Side-chain swaps in a minibinder against a Bacillales glutaminase

The target was a glutaminase from Bacillales, with the sequence: MQKTLQRYIEKNRAIAVQGEVADYIPELRKASVNTLGATVATADGDVVSAGDCSTQMTMQSVSKVMTLILALMDLGEEAVFSRVGMEPTGDPFNSIYKLEVRREAKPLNPMINAGAIAVSSMIVGKSVEDRLERIMDLVRVMSGNPDISYSREVYESEAAYGDRNRALAYFLKEHGMIEDVEEVLDLYFRQCAIVVTCEDLAKIGLCLAQFGRNAEGRQVVPPDIARLVKTFMVTCGMYDESGEFAIRVGIPAKSGVSGAIMASVPNRMGIGVVGPALNKRGNSVAGVKLLEDIAREWELSIF

The starting minibinder had the sequence: MADEDEREARSRRFQRVLLFLEFGVDDRDEGLSEELDEALDRLMEEDGFTEEEREVYRKIIDSVREARRRAERR

Here is the predicted structure of the unmutated complex.
Amino acid sequence: MQKTLQRYIEKNRAIAVQGEVADYIPELRKASVNTLGATVATADGDVVSAGDCSTQMTMQSVSKVMTLILALMDLGEEAVFSRVGMEPTGDPFNSIYKLEVRREAKPLNPMINAGAIAVSSMIVGKSVEDRLERIMDLVRVMSGNPDISYSREVYESEAAYGDRNRALAYFLKEHGMIEDVEEVLDLYFRQCAIVVTCEDLAKIGLCLAQFGRNAEGRQVVPPDIARLVKTFMVTCGMYDESGEFAIRVGIPAKSGVSGAIMASVPNRMGIGVVGPALNKRGNSVAGVKLLEDIAREWELSIF
Amino acid sequence: MADEDEREARSRRFQRVLLFLEFGVDDRDEGLSEELDEALDRLMEEDGFTEEEREVYRKIIDSVREARRRAERR
């Protein structure tokens, strides 16, 4: 397993030059184009790493999985899905065109920014700091890493340059979906800035693959929530490439613009990938190819 | 019947603005540009937005720009 992972990392590192590091905030621009690393955590207790696997990265959109889990645990499915939909996006033109079909006035799903902002507003807590600590505690228990924290530098960059997310949040407020825009965004920017490694992501993915049991055997997420969240990862997790990724790779995964990819193969393994050079869809170019190669090699497709 | 049709139309307009803000027409994620204003006005005109709705969305855009200007002065 280790030699195979190392071989595919070496094969796919050269592809990274076809991508670009995210530059919409200064702190993300600092990542190296050539970085590629991965960790696999198996259901039988093996942890295998190769490449630049010790590179720290922020969770970014991968954090949307964590907040969806927590909101479902806090409020239940009925309350959460009354405020966010279950439909994937798709081609932006087709999505706009399809709005002539009957739909409720709510974000399409919890994996897009508008949906994730709405989900973050639902998280129970007495302050932004309390709600963030609950999110980080979930990351800690799922990953088995008690030292999880967030990057103040990335958070501050997101807050300074997050006008698109502000527009989404003010739009949601105007339609009664959230109340306090700046408070919700403060939480949202901090959750995106949670710092992880490939091993942390692999162990979170393994927790989901074991239906909510972490690597220590503790049931930290209810099994039905773990199943539901993996379903959203299949349909919505890879931005507008989710359909193609399901066909070519065939495993639940969530990407983030740091170049993170967290994958969960039911009953088998979790996989964490770092590859900061992104394609035009916002997914790691080398990371997606790496996952395609190892999914084929180890027959990981759930289909 | 007329109330149901208007509610559905309002929901469609909601989703069009939401998806426009979520994905935009280009990949500039640095803020709301003047080109975005023109594109949003065109979208609202083509889809029959009321003047009240247009005023609300202009207010949203203005709020974002003010928040950005405040952050830049820090």

All structures and effects on binding were computed by a predictive model, and none was measured.

1. Per the model, S11V+E22Y+I60N probably impaired recognition of the target severely, relative to the starting binder. In that parent, E22 on the first helix hydrogen-bonded to the backbone of target N113 and A114, while its own backbone bonded to target R164. I60, on the third helix, lay against target Y170, F171 and E174, and S11 grazed target residues 103 to 105. The mutant could not be placed reliably. Losing either the carboxylate or the hydrophobic isoleucine could have been costly, but the swaps were not separated.

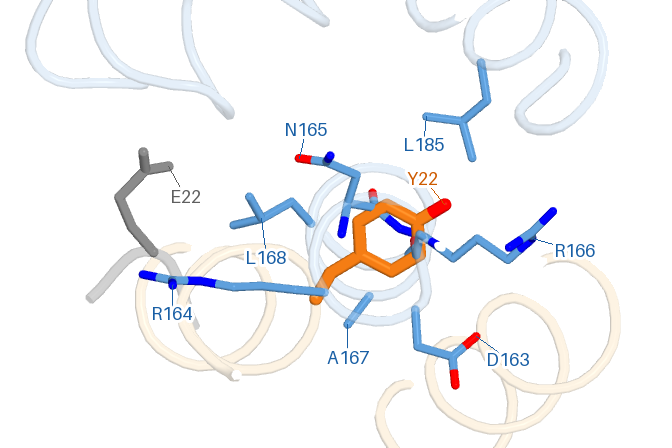
E22Y laid onto the parent's pose near target R164, A167 and L168, with the old side chain gray, the new one orange and target residues blue. These views use one predicted model apiece and draw its polar contacts as dashes; only those that persist from model to model count as bonds in the text.

2. L19Y+E22A+E30V was expected to lower affinity relative to the parent, the best design so far. Binder L19 had rested among target S95, I96, L99 and L108, whereas E30, in a loop, had no stable partner. Tyrosine may have been too large for the leucine's place, and alanine could not reproduce the side-chain hydrogen bonds of E22. With no dependable pose, the blame could not be apportioned.

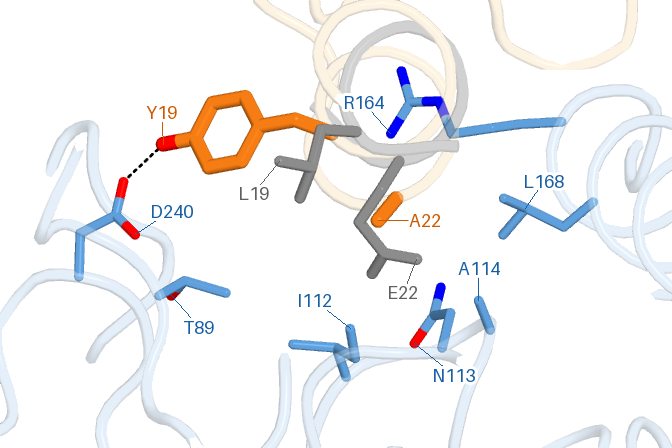
L19Y and E22A, with target T89, I112, N113, A114 and R164.

3. The affinity of the E8R mutant was estimated to be close to that of the parent. Binder E8, early in the first helix, had made no lasting contact. The arginine brought a like charge near target R103, and the pose shifted. Any repulsion was apparently tolerable at this edge of the interface, but the swap was not kept.

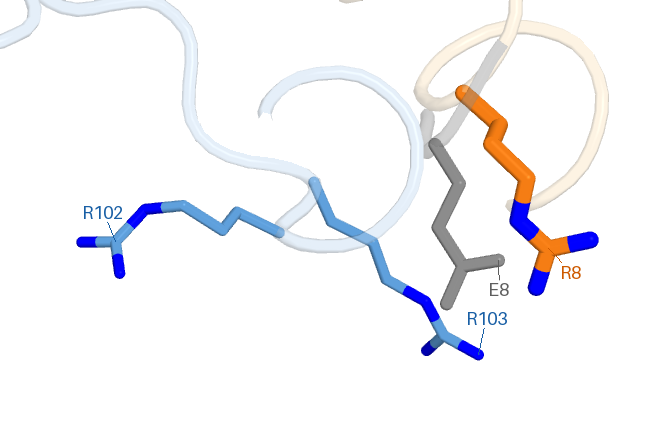
E8R, with target R102 and R103.

4. D26R appeared inconsequential for predicted binding. The binder's loop aspartate had no regular partner, and the longer arginine only brushed target D240 and K280. Elsewhere, binder R12 lost touch with target E100, L19 with target L99, and the L21 backbone gave up its hydrogen bond to target R164. These changes brought no net benefit, and D26 stayed.

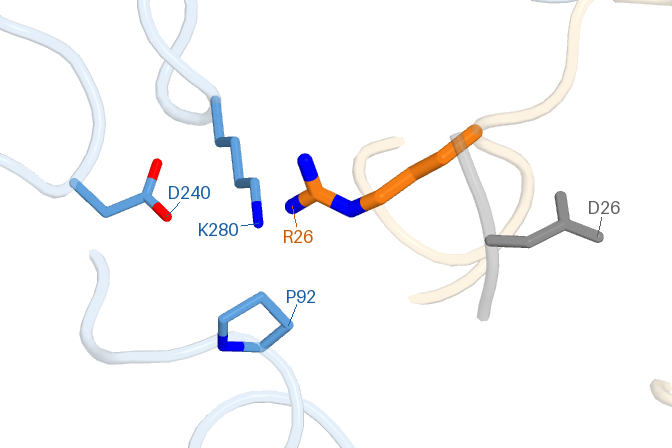
D26R, with target P92, D240 and K280.

5. L18R weakened predicted binding. Binder L18, on the first helix, had nestled against target P107, A114 and F171, and without it the model found no convincing arrangement of the complex. This nonpolar patch was probably a poor home for arginine, whose charge needs water or a polar partner.

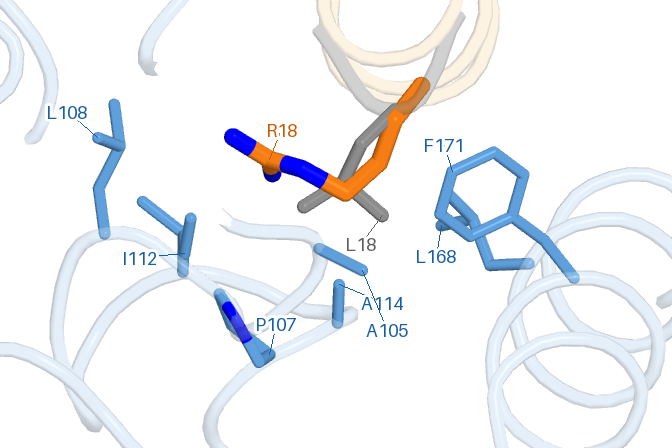
L18R, with target P107, L108, A114, L168 and F171.

6. The computed outcome for R28A, with the parent as the point of comparison, was a wash. Neither the arginine nor the alanine at this binder loop position held a consistent contact with the target. Removing the long charged side chain therefore seemed to cost little in this parent, which was retained.

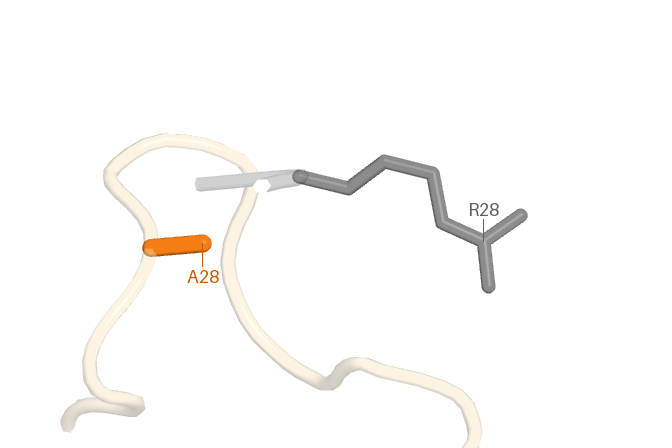
R28A, with the parent laid onto the new pose and no target residue near enough to draw.

7. Per the model, L32H probably left recognition of the target intact. The binder's loop leucine had only skimmed target D163 and A167, and the more polar histidine made no persistent contact. Binder L19 also parted from target L99. The lost contacts were presumably too marginal to matter, and the swap was not adopted.

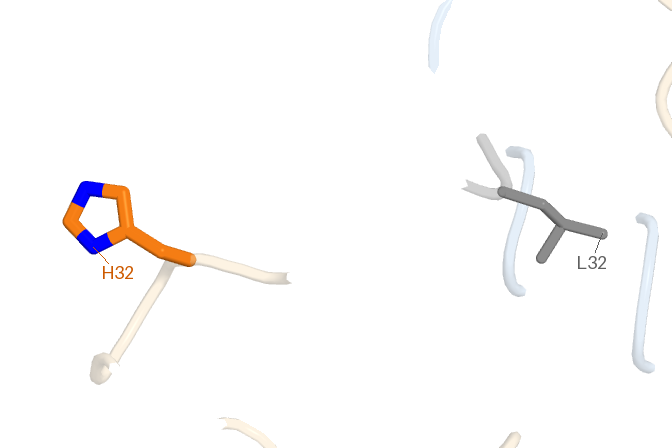
L32H, with the parent laid onto the new pose and no target residue within drawing range.

8. G31I was expected to raise affinity, and this mutant became the parent. Glycine had offered the target nothing at this loop position, whereas isoleucine leaned against target D163. On the binder's first helix, S11 settled against target A105 and F23 reached target I112, although L18 drew away from target P107 and F171. The gain may have come from the added contact surface, or from a branched residue restraining a flexible loop.

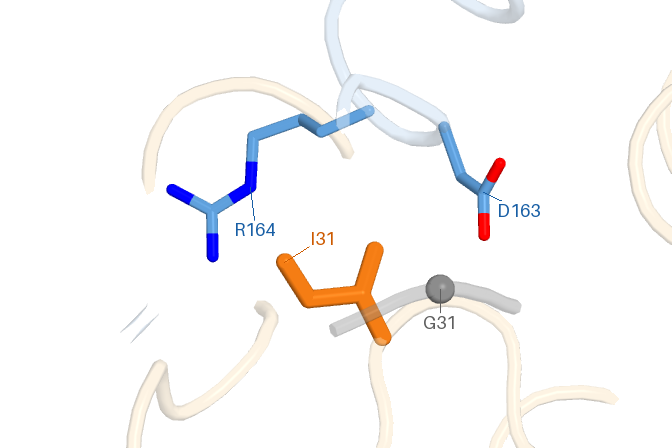
G31I, with target D163 and R164.

9. The affinity of the F14W+E22I+L32R mutant was estimated to be far lower than that of the parent. Binder F14 had lain against target A105, F171 and H175, E22 had bonded to the backbone of target N113 and A114, and L32 had just reached target D163. No trustworthy pose emerged. Tryptophan may have crowded its site, and isoleucine had no polar group to replace the carboxylate, but no single swap could be held responsible.

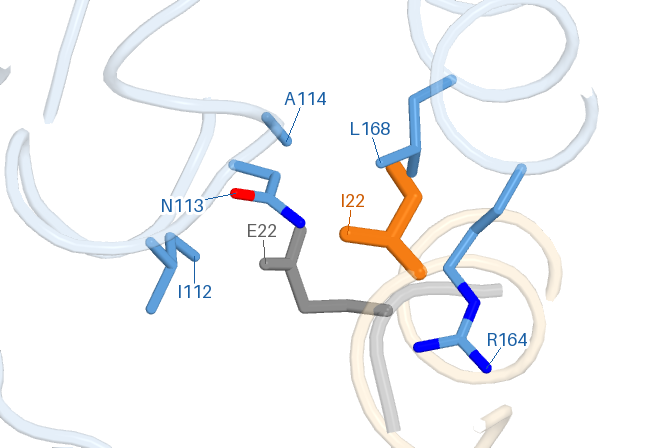
E22I laid onto the parent's pose, with target I112, N113, A114, R164 and L168.

10. E22K appeared highly unfavorable to predicted binding, and here position 22 was changed alone. The binder's glutamate had lain along target I112 and N113, bonding to the backbone of N113 and A114; the lysine mutant had no reliable pose. A carboxylate can accept hydrogen bonds from backbone NH groups, whereas lysine's ammonium group can only donate them. The positive charge may also have been unwelcome near target R164.

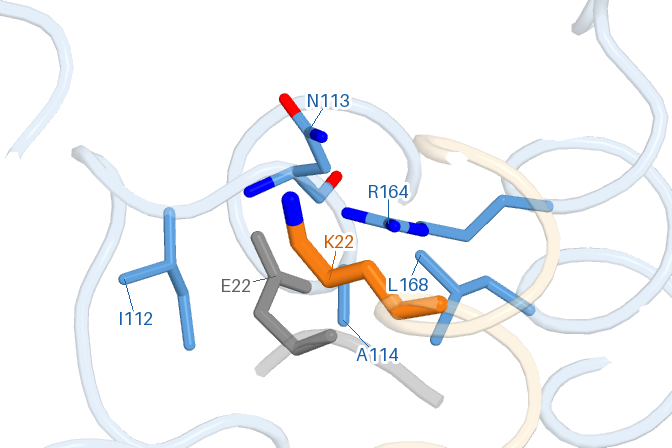
E22K laid onto the parent's pose, with target N113, A114 and R164.

11. S11Y sharply weakened predicted binding. The small serine on the binder's first helix had sat against A105 in a target loop, and with tyrosine the complex could no longer be modelled with confidence. There was probably too little room for an aromatic ring. The earlier valine had also added bulk here, though its effect was confounded by other swaps.

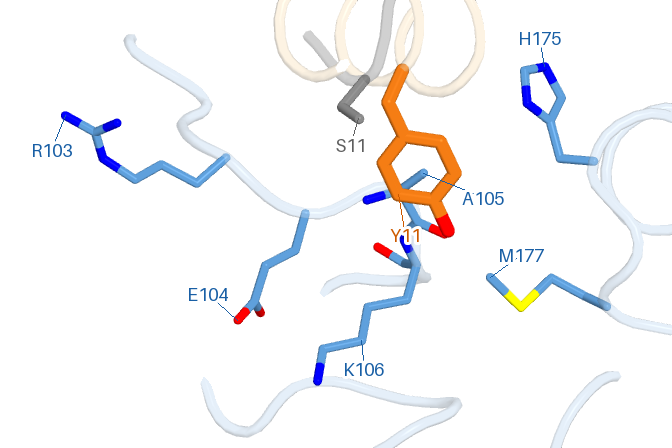
S11Y laid onto the parent's pose, with target E104, A105, K106, H175 and M177.

12. The computed outcome for D27Y was a loss. In the parent, this binder loop aspartate had formed a salt bridge with target R164. Tyrosine lay instead against target V257 and G282, and binder I31 lost its contact with target D163. The ring's new contacts apparently did not make up for removing the aspartate from beside R164.

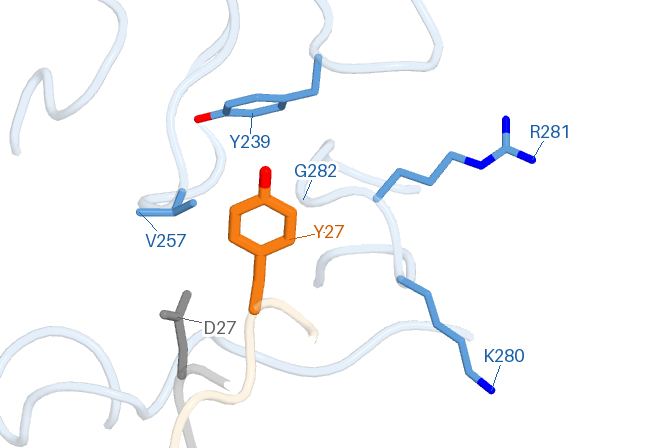
D27Y, with the parent laid onto the new pose, near target V257 and G282.

13. Per the model, R7L+L21F+A67H probably enhanced recognition of the target, and all three swaps were carried forward. Binder position 7 made no regular contact before or after. L21 had touched target A167, L168 and F171, and phenylalanine kept L168 and F171, nonpolar neighbors suited to an aromatic ring. On the third helix, H67 reached target A160 and R166, which alanine had not. Binder R10 also met target H175, and F14 met target L172. Positions 21 and 67 were the likelier contributors, but neither was tested alone.

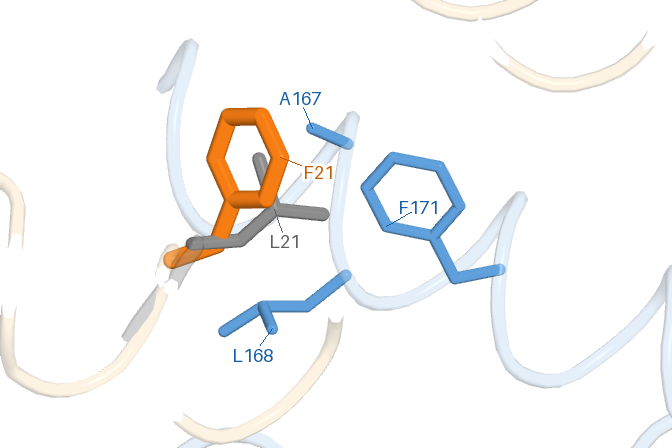
L21F, with target A167, L168 and F171.

14. D27E was expected to lower affinity. Binder D27 had lain against target Y24 and R164 and formed a salt bridge with the latter. Glutamate kept the charge yet held no stable contact, while binder R10 lost target H175 and H67 lost target A160. Together with D27Y, this suggested that the site depended on the short reach of aspartate, and that charge alone was not enough.

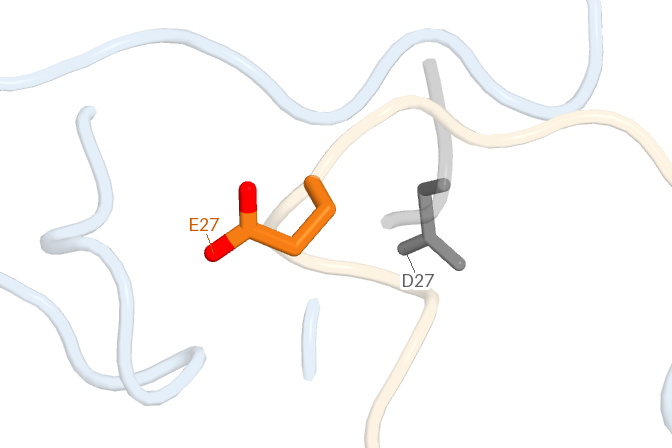
D27E, with the parent laid onto the new pose and no target residue close enough to draw.

15. The affinity of the R12E mutant was estimated to be about that of the parent. Binder R12 had touched target L99 and E100 in the starting design but had no steady partner in this parent. Glutamate made only glancing contact with target R103, and binder R10 lost target H175. The opposite charges probably met too loosely to help, and R12 remained.

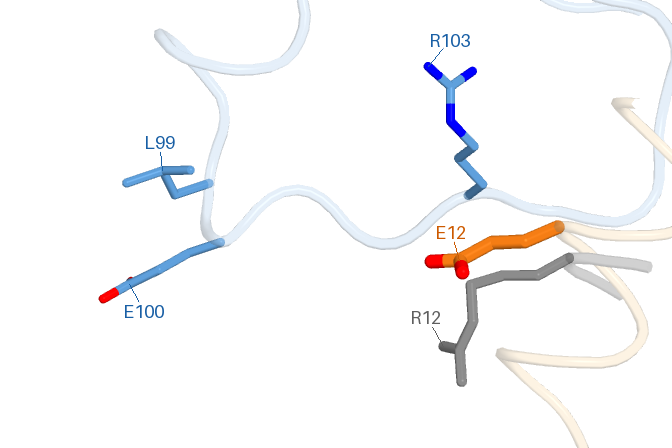
R12E, with target L99, E100 and R103.

16. E22L appeared strongly unfavorable to predicted binding, and the mutant could not be positioned with any certainty. Leucine was close to glutamate in size and might have suited the neighboring target I112, but it could not hydrogen-bond to the backbone of target N113 and A114. Every mutant lacking E22, whether it carried tyrosine, alanine, isoleucine, lysine or leucine, had fared worse, which pointed to the carboxylate as the essential feature.

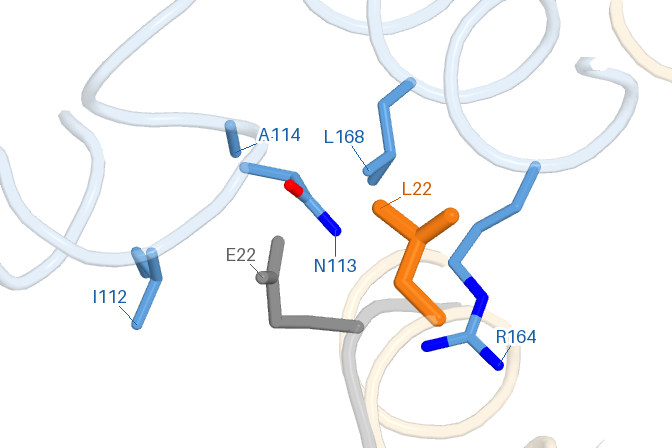
E22L laid onto the parent's pose, with target I112, N113, A114 and L168.

17. G24L greatly strengthened predicted binding and was kept. The glycine at the end of the binder's first helix had made no stable contact, whereas leucine lay against target I96. Binder R12 regained target L99, and F14 reached target K106 and M177 while leaving L172. Binder R10 lost target H175, and D27 lost its salt bridge, although it still lay against target R164 and hydrogen-bonded to the backbone of D163 and R164. Leucine probably helped by covering a hydrophobic side chain, and perhaps also by steadying the helix, which glycine does poorly.

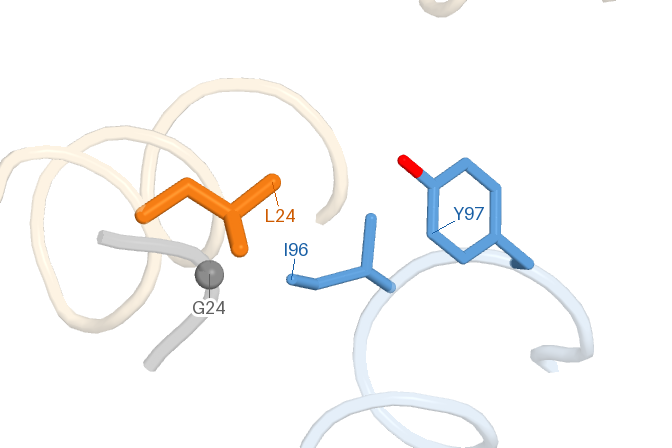
G24L, with target I96 and Y97.

The best design overall carried R7L+L21F+G24L+G31I+A67H. It had a confidently modelled interface, and its predicted binding was far better than that of the starting binder. Its sequence was: MADEDELEARSRRFQRVLLFFEFLVDDRDEILSEELDEALDRLMEEDGFTEEEREVYRKIIDSVREHRRRAERR

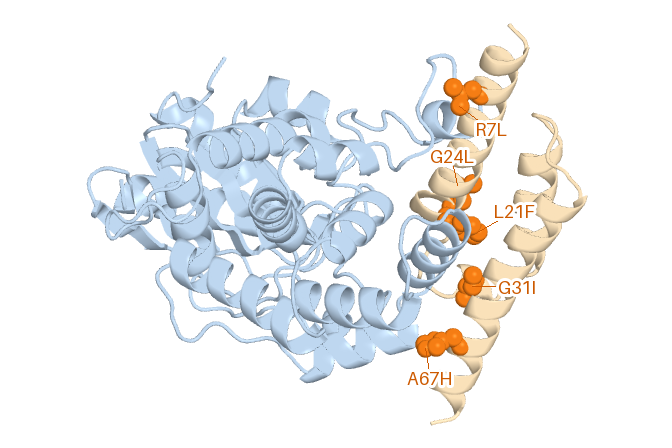
The whole final complex, with the target pale blue, the binder pale orange and the side chains that differ from the start as orange spheres.

The predictions favored, above all, a binder with glutamate at position 22, bonded to the backbone of target N113 and A114. Around it, the first helix supplied hydrophobic side chains: F14, V17, L18 and F21 around target F171, and L19, F23 and L24 toward the target helix bearing S95 and I96. Binder Q15 added hydrogen bonds to the backbone of target E104 and K106. In the following loop, the predictions favored aspartate at 27, beside target R164, and isoleucine at 31, against target D163.

On the third helix, the favored design kept Y57, I60 and V64 along the target helix carrying A167, Y170 and F171, with H67 bonded to target R166 and R68 forming a salt bridge with target D163, although none of these was tested alone.

The predictions argued against replacing E22, placing arginine at 18, putting a bulky ring at 11, or exchanging D27 for glutamate or tyrosine. Changing charge or polarity at the peripheral binder positions 8, 12, 26, 28 and 32 made little difference. The clearest predicted gains from single swaps came from replacing idle glycines at the rim of the interface with aliphatic side chains that reached the target.